# Substitutions in a minibinder against phosphoribosyl-AMP cyclohydrolase

The target is phosphoribosyl-AMP cyclohydrolase from Pseudomonadota.

Target sequence: MKRMACSLSFVTLALTAANASANQITEDMITDAQLRWAQGIVSIGEAKLSDQDYAAYAEKMISELYDYEKYGVLFKPTKAKSDQFRETFEEAHSYFVTGVVNEDNGFAINPWTNVRFDNHDILVMDDIALAMGNYFFTTINNEEVKVEYTFGYRLDESGDVKIVLHHSSLPFNG

Starting binder: QSKEEAFLNLLNYLGRVLKAMGFSEEEQAEILLRFIKAVEENPNENLDQDEYLEIFKKTVKKYKEEKAQ

All structures and outcomes here are computed predictions, not laboratory measurements.

## L47P

Binder L47 sits in a loop and only grazes target N141. With proline there, predicted affinity is essentially unchanged, and the starting design remains the incumbent, the best so far. The faint contact persists, suggesting that leucine contributes little.

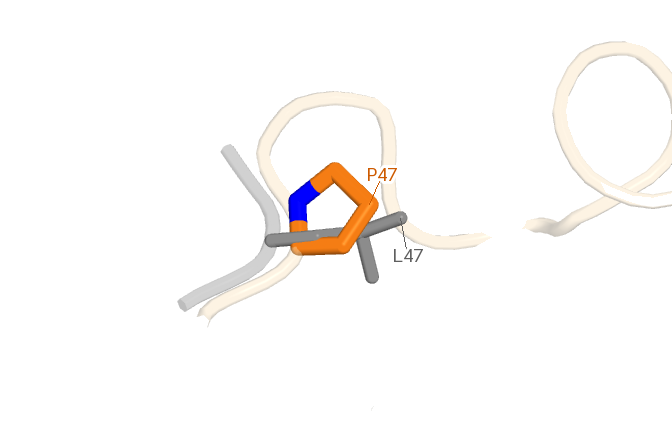
L47P, with no target residue near enough to draw; close-ups show the old side chain gray, the new one orange and target residues blue. In every panel, a dashed line is a polar contact in that particular model; the description keeps to bonds found in a majority of the models.

## Q49L

Binder Q49, in helix 3, lies against target T139 and I140 and hydrogen-bonds to the I140 backbone. The leucine candidate is a far poorer predicted binder and is dropped. It has no reliable modelled placement. Leucine's side chain cannot hydrogen-bond, so the glutamine amide is probably an important anchor.

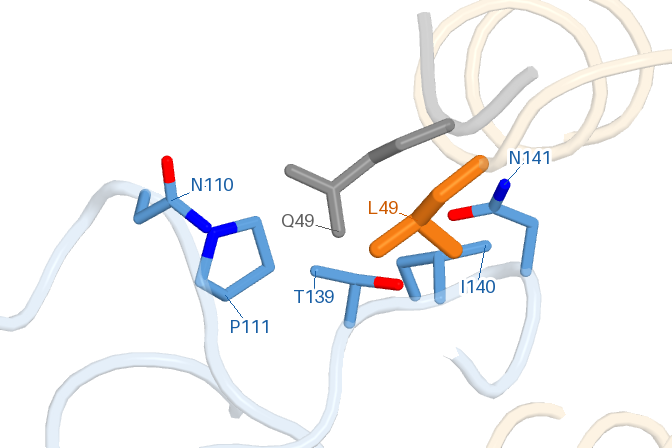
Q49L overlaid on the incumbent's pose, near target N110, T139 and I140.

## Q1R

The binder's N-terminal Q1 brushes target N142. Arginine performs comparably in silico and is not adopted. It finds no lasting partner, as might be expected at a mobile chain end.

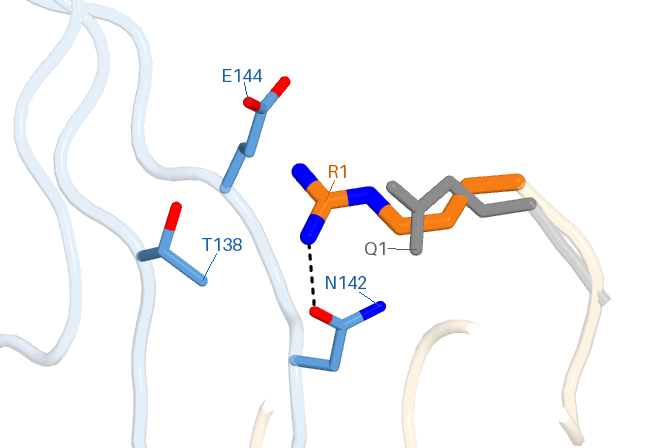
Q1R beside target T138, N142 and E144.

## L47T

Threonine replaces binder L47, the loop residue skimming target N141. Predicted affinity holds level, and the incumbent stays. The small polar side chain keeps the same marginal contact.

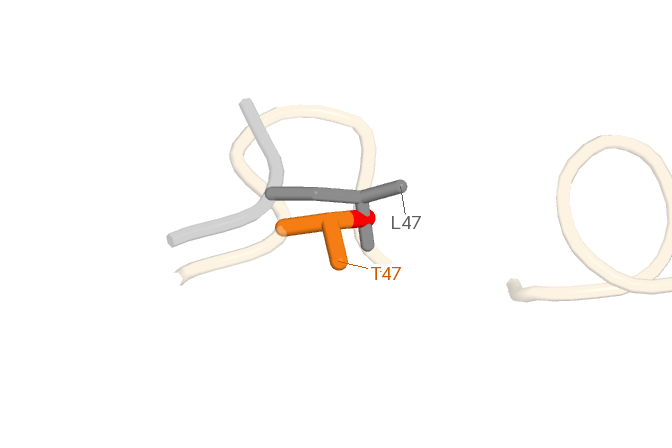
L47T, with no target residue close enough to show.

## D48Y

Binder D48, next along the loop, also just reaches target N141. The tyrosine candidate is an equivalent predicted binder and is set aside. The ring remains peripheral. Binder N9 gains a hydrogen bond to target N142, while binder V17 loses target E46 and binder Y52 loses target I140, changes that may offset each other.

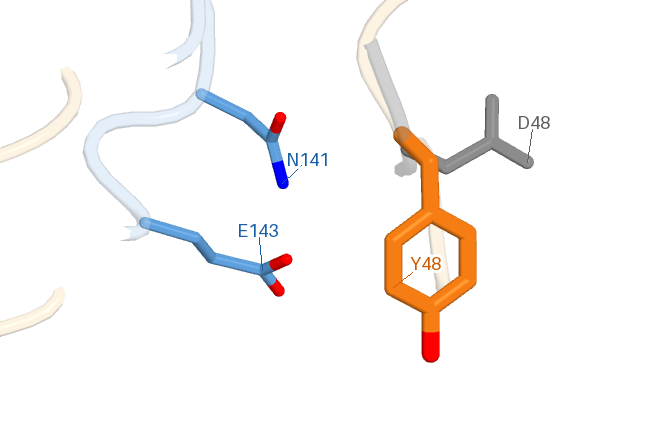
D48Y near target N141 and E143.

## L10R + Y52F

Binder L10, in helix 1, rests on target I140, and binder Y52, in helix 3, meets I140 and N141. This pair is expected to bind about as strongly as the incumbent, which stands. R10 still leans on I140 and adds a hydrogen bond to its backbone, F52 keeps the tyrosine's contacts, and binder L14 now reaches I140. Arginine's aliphatic stem may substitute for leucine, and the tyrosine hydroxyl seems dispensable in this combination.

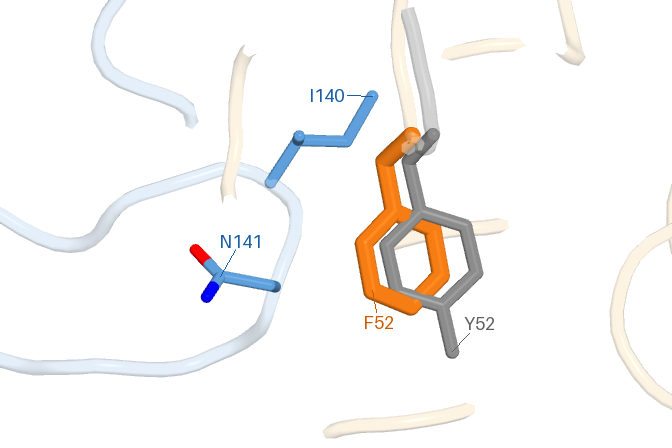
Y52F beside target I140 and N141.

## A6I + L47F

Binder A6, in helix 1, touches target N142, while binder L47 lies at the fringe of target N141. Enlarging both leaves predicted affinity about the same, so neither is kept. I6 extends to N141 and F47 stays marginal, while binder V17 and Y52 lose target E46 and I140, respectively. Extra hydrophobic bulk apparently earns little against these polar asparagines.

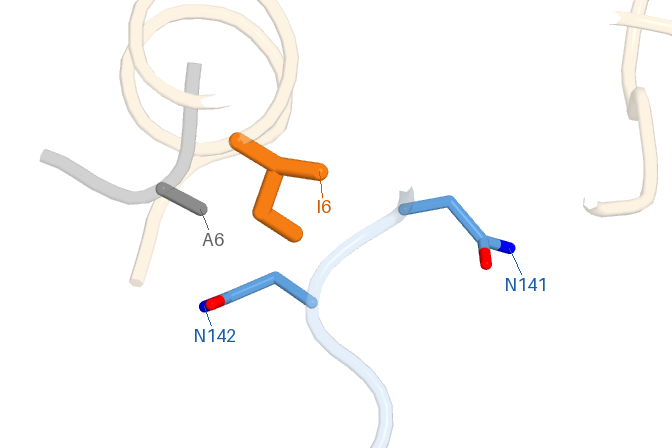
A6I beside target N141 and N142.

## V17Y

Binder V17, in helix 1, nestles against E46, L49 and S50 of a target helix. With tyrosine, the candidate underperforms severely in silico and is discarded. No dependable complex emerges, probably because the ring cannot fit where a compact valine lets the helices sit close.

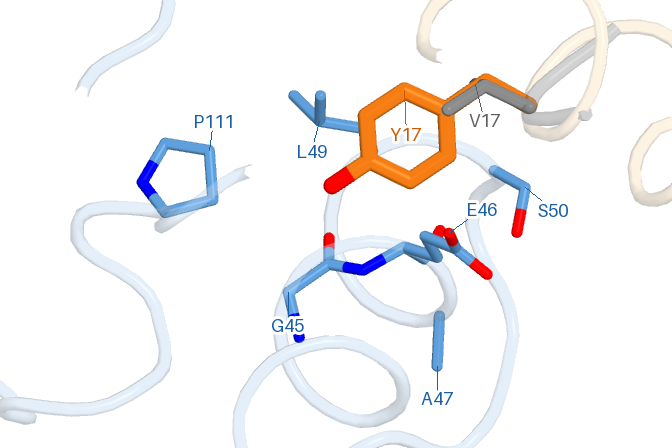
V17Y superimposed on the incumbent's pose, among target E46, L49 and S50.

## Y13W + L47Y

Binder Y13, in helix 1, spans target E46, L49, T113 and I140, whereas binder L47 hardly reaches target N141. Predicted affinity is much lower, and the incumbent remains. W13 retains the tyrosine's partners and adds target P111, while Y47 stays peripheral. Binder N9 also hydrogen-bonds to target N142, and binder K57 settles against target L49. These contacts do not explain the drop. Given the tolerance of position 47, a poorly fitting tryptophan is the likelier cause, though it is not tested alone.

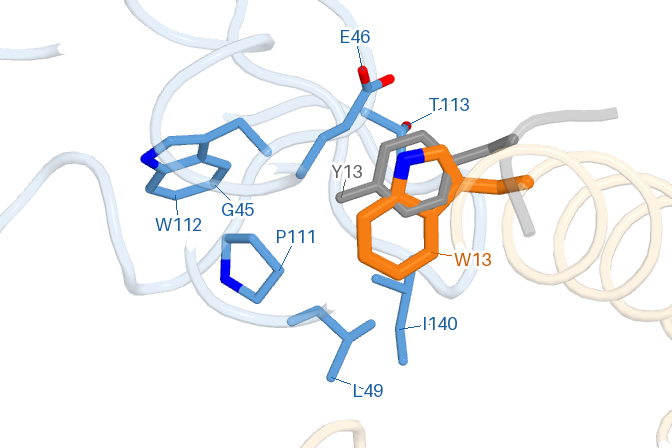
Y13W among target E46, L49, P111, T113 and I140.

## K57R

Binder K57, in helix 3, makes glancing contact with target L49. Arginine brings no real change in predicted affinity and is not retained. It preserves the charge but has no persistent target contact, suggesting that the lysine's touch matters little.

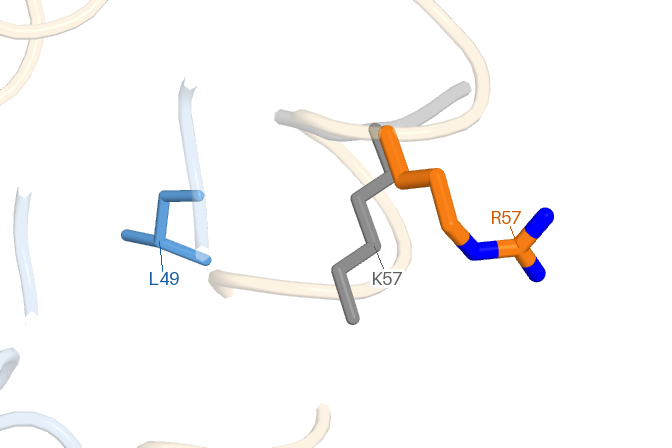
K57R near target L49.

## Y13H + Y52F

Both binder tyrosines contact target I140, with Y13 also meeting E46, L49 and T113, and Y52 meeting N141. The candidate is expected to be a much weaker binder and is rejected. H13 hydrogen-bonds to E46 and still touches T113, but loses L49 and I140, while F52 keeps only N141. Since Y52F is tolerated alongside L10R, suspicion falls on the smaller, more polar histidine leaving hydrophobic surface uncovered, although the pairing prevents a firm attribution.

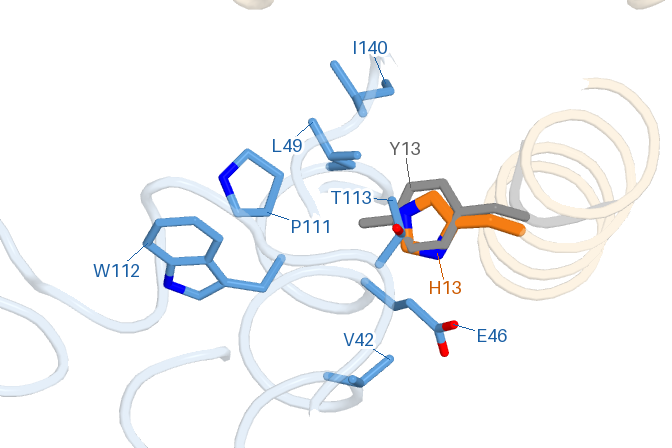
Y13H with target E46, L49, T113 and I140.

## L47R

Arginine brings a positive charge to binder position 47, where leucine skirts target N141. The candidate roughly matches the incumbent in silico without displacing it. R47 stays at the margin, and the contacts of binder V17 with target E46 and binder Y52 with target I140 lapse, apparently at little cost.

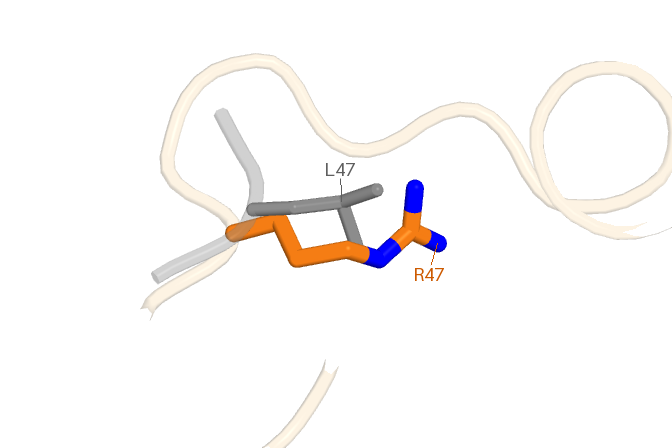
L47R, with no target residue within drawing range.

## A20M

Binder A20, in helix 1, has a backbone-mediated hydrogen bond with target Q52. With methionine, predicted affinity is higher, and this candidate becomes the incumbent. M20 preserves that bond and lies across target E46, A47 and S50, while binder V17 gains a backbone hydrogen bond with S50. The long, flexible, nonpolar side chain probably covers helical surface that alanine cannot reach.

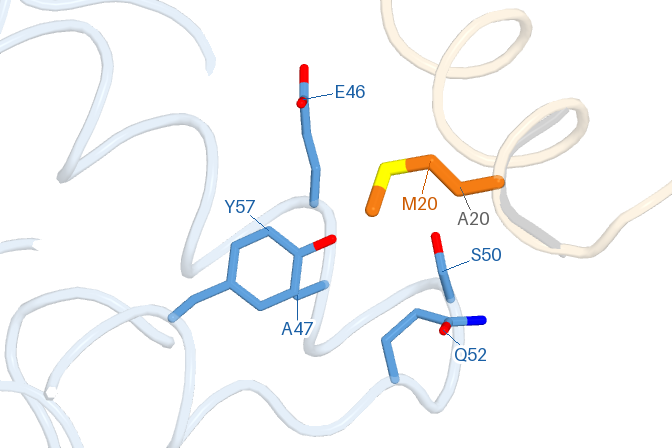
A20M against target E46, A47, S50, Q52 and Y57.

## Q1E + L10S

On the A20M background, binder Q1 lightly touches target N142 and binder L10 sits against target I140. The pair yields a similar predicted binder and is not carried forward. E1 has no stable partner, but S10 hydrogen-bonds to N142 and the I140 backbone. Binder A6 gains a backbone hydrogen bond with N142, and binder Y13 reaches target V42 and bonds to the target E46 backbone, while binder V17 loses its bond with target S50. The new polar contacts may compensate for the lost leucine packing.

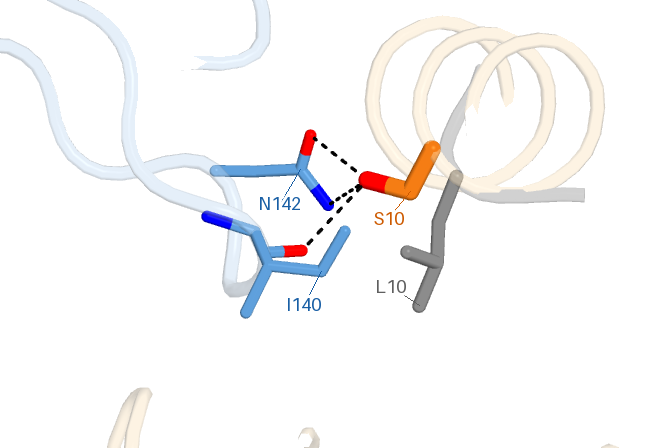
L10S beside target I140 and N142.

## N42F + E54D

Neither binder N42, in a loop, nor binder E54, in helix 3, has a consistent target contact. The candidate outperforms the incumbent in silico and replaces it, carrying both substitutions forward with A20M. F42 and D54 do not engage the target either, and binder Q49 loses its contact with target T139. The contacts leave the gain unexplained. An effect on the binder's own fold is possible, and neither substitution can be credited alone.

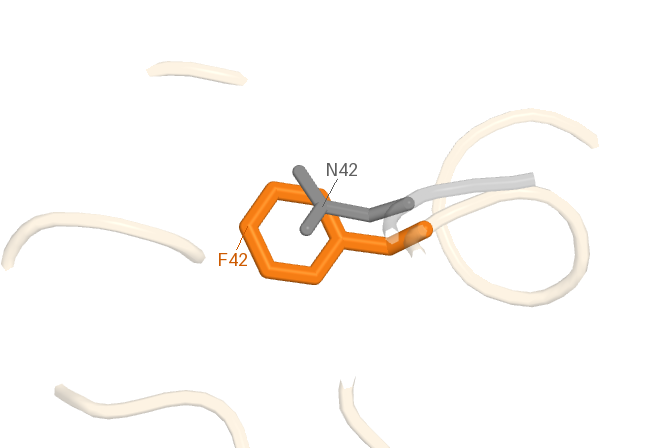
N42F, with no target residue near enough to appear.

## M20D + Y52D

In the new incumbent, binder M20 covers target E46, A47, S50 and Y57 and keeps the backbone bond with Q52, while binder Y52 rests on target I140 and N141. With aspartate at both positions, predicted affinity is far lower, and the incumbent holds. The candidate cannot be placed with any certainty. Both substitutions trade packing surface for a short, charged group, and D20 may repel target E46, but their effects cannot be separated.

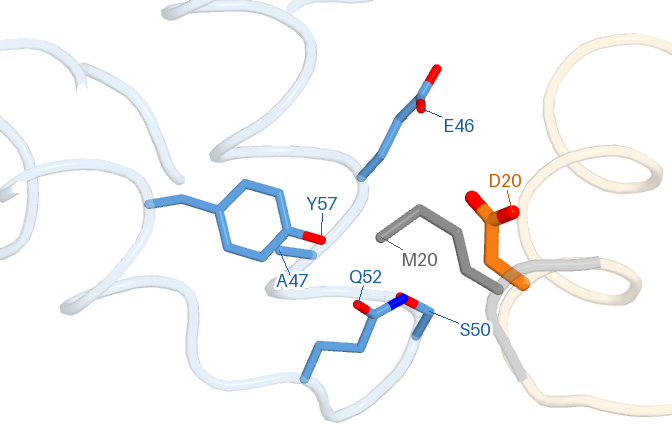
M20D near target E46, A47, S50, Q52 and Y57.

## Y13E + Q49M

Binder Y13 bridges target E46, L49, T113 and I140, and binder Q49 now hydrogen-bonds to the backbones of target N110 and I140 while resting against I140. The result is a much poorer predicted binder, which is not kept. No trustworthy binding mode is found. Glutamate would put negative charge near E46 and hydrophobic residues, while methionine, like leucine, lacks the glutamine amide. Either could plausibly account for the loss.

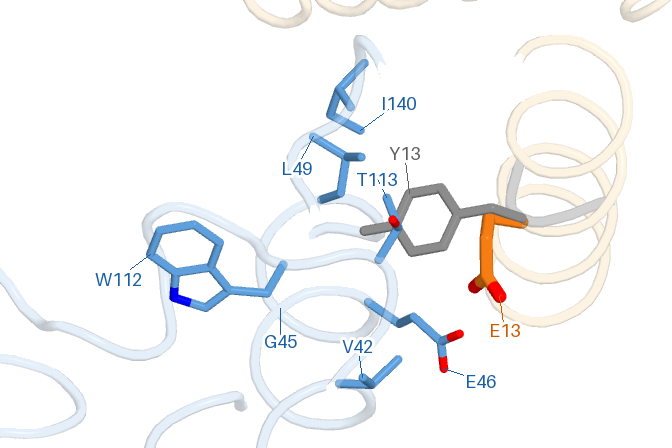
Y13E laid over the incumbent's pose, among target E46, L49, T113 and I140.

## The resulting design

The best design combines A20M + N42F + E54D. It is expected to be a much stronger binder than the starting design, and its interface is modelled with confidence.

Final binder: QSKEEAFLNLLNYLGRVLKMMGFSEEEQAEILLRFIKAVEEFPNENLDQDEYLDIFKKTVKKYKEEKAQ

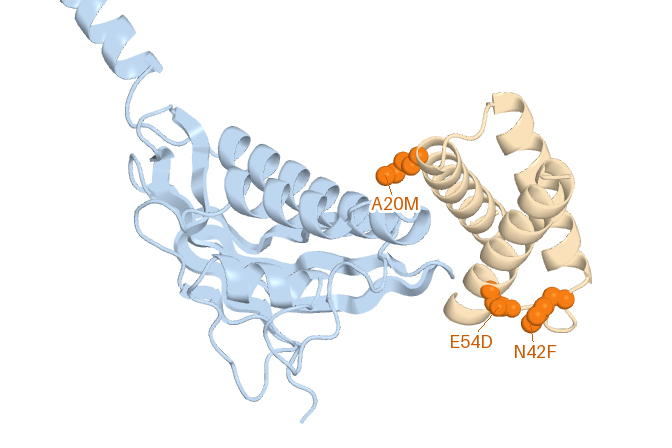
The final complex, with the target pale blue, the binder pale orange and the side chains that differ from the start as orange spheres.

## What this target wants

The predictions favor a binder that joins the target's helical face around E46, L49 and S50 to the loop around I140. Along binder helix 1, they favor tyrosine at 13 to bridge those surfaces, compact valine at 17, and methionine at 20 for added nonpolar coverage. Binder R16 forms a salt bridge with target E46, and binder M21 meets target S50, though neither is varied.

In binder helix 3, the predictions favor glutamine at 49 for hydrogen bonds to the target backbone. An aromatic ring at 52 appears suitable, and the untested binder L53 contacts target L49 and I140. Binder F42 and D54 are favored as a pair, for unclear reasons.

Binder positions 1, 6, 47, 48 and 57 tolerate the changes tried without predicted benefit, and position 10 accepts polar residues that hydrogen-bond to the target I140 backbone. The predictions argue against a bulky ring at binder position 17 and a nonpolar residue at 49. Less directly, since the evidence comes from paired substitutions, they discourage replacing binder Y13 or putting acidic residues at 20 and 52.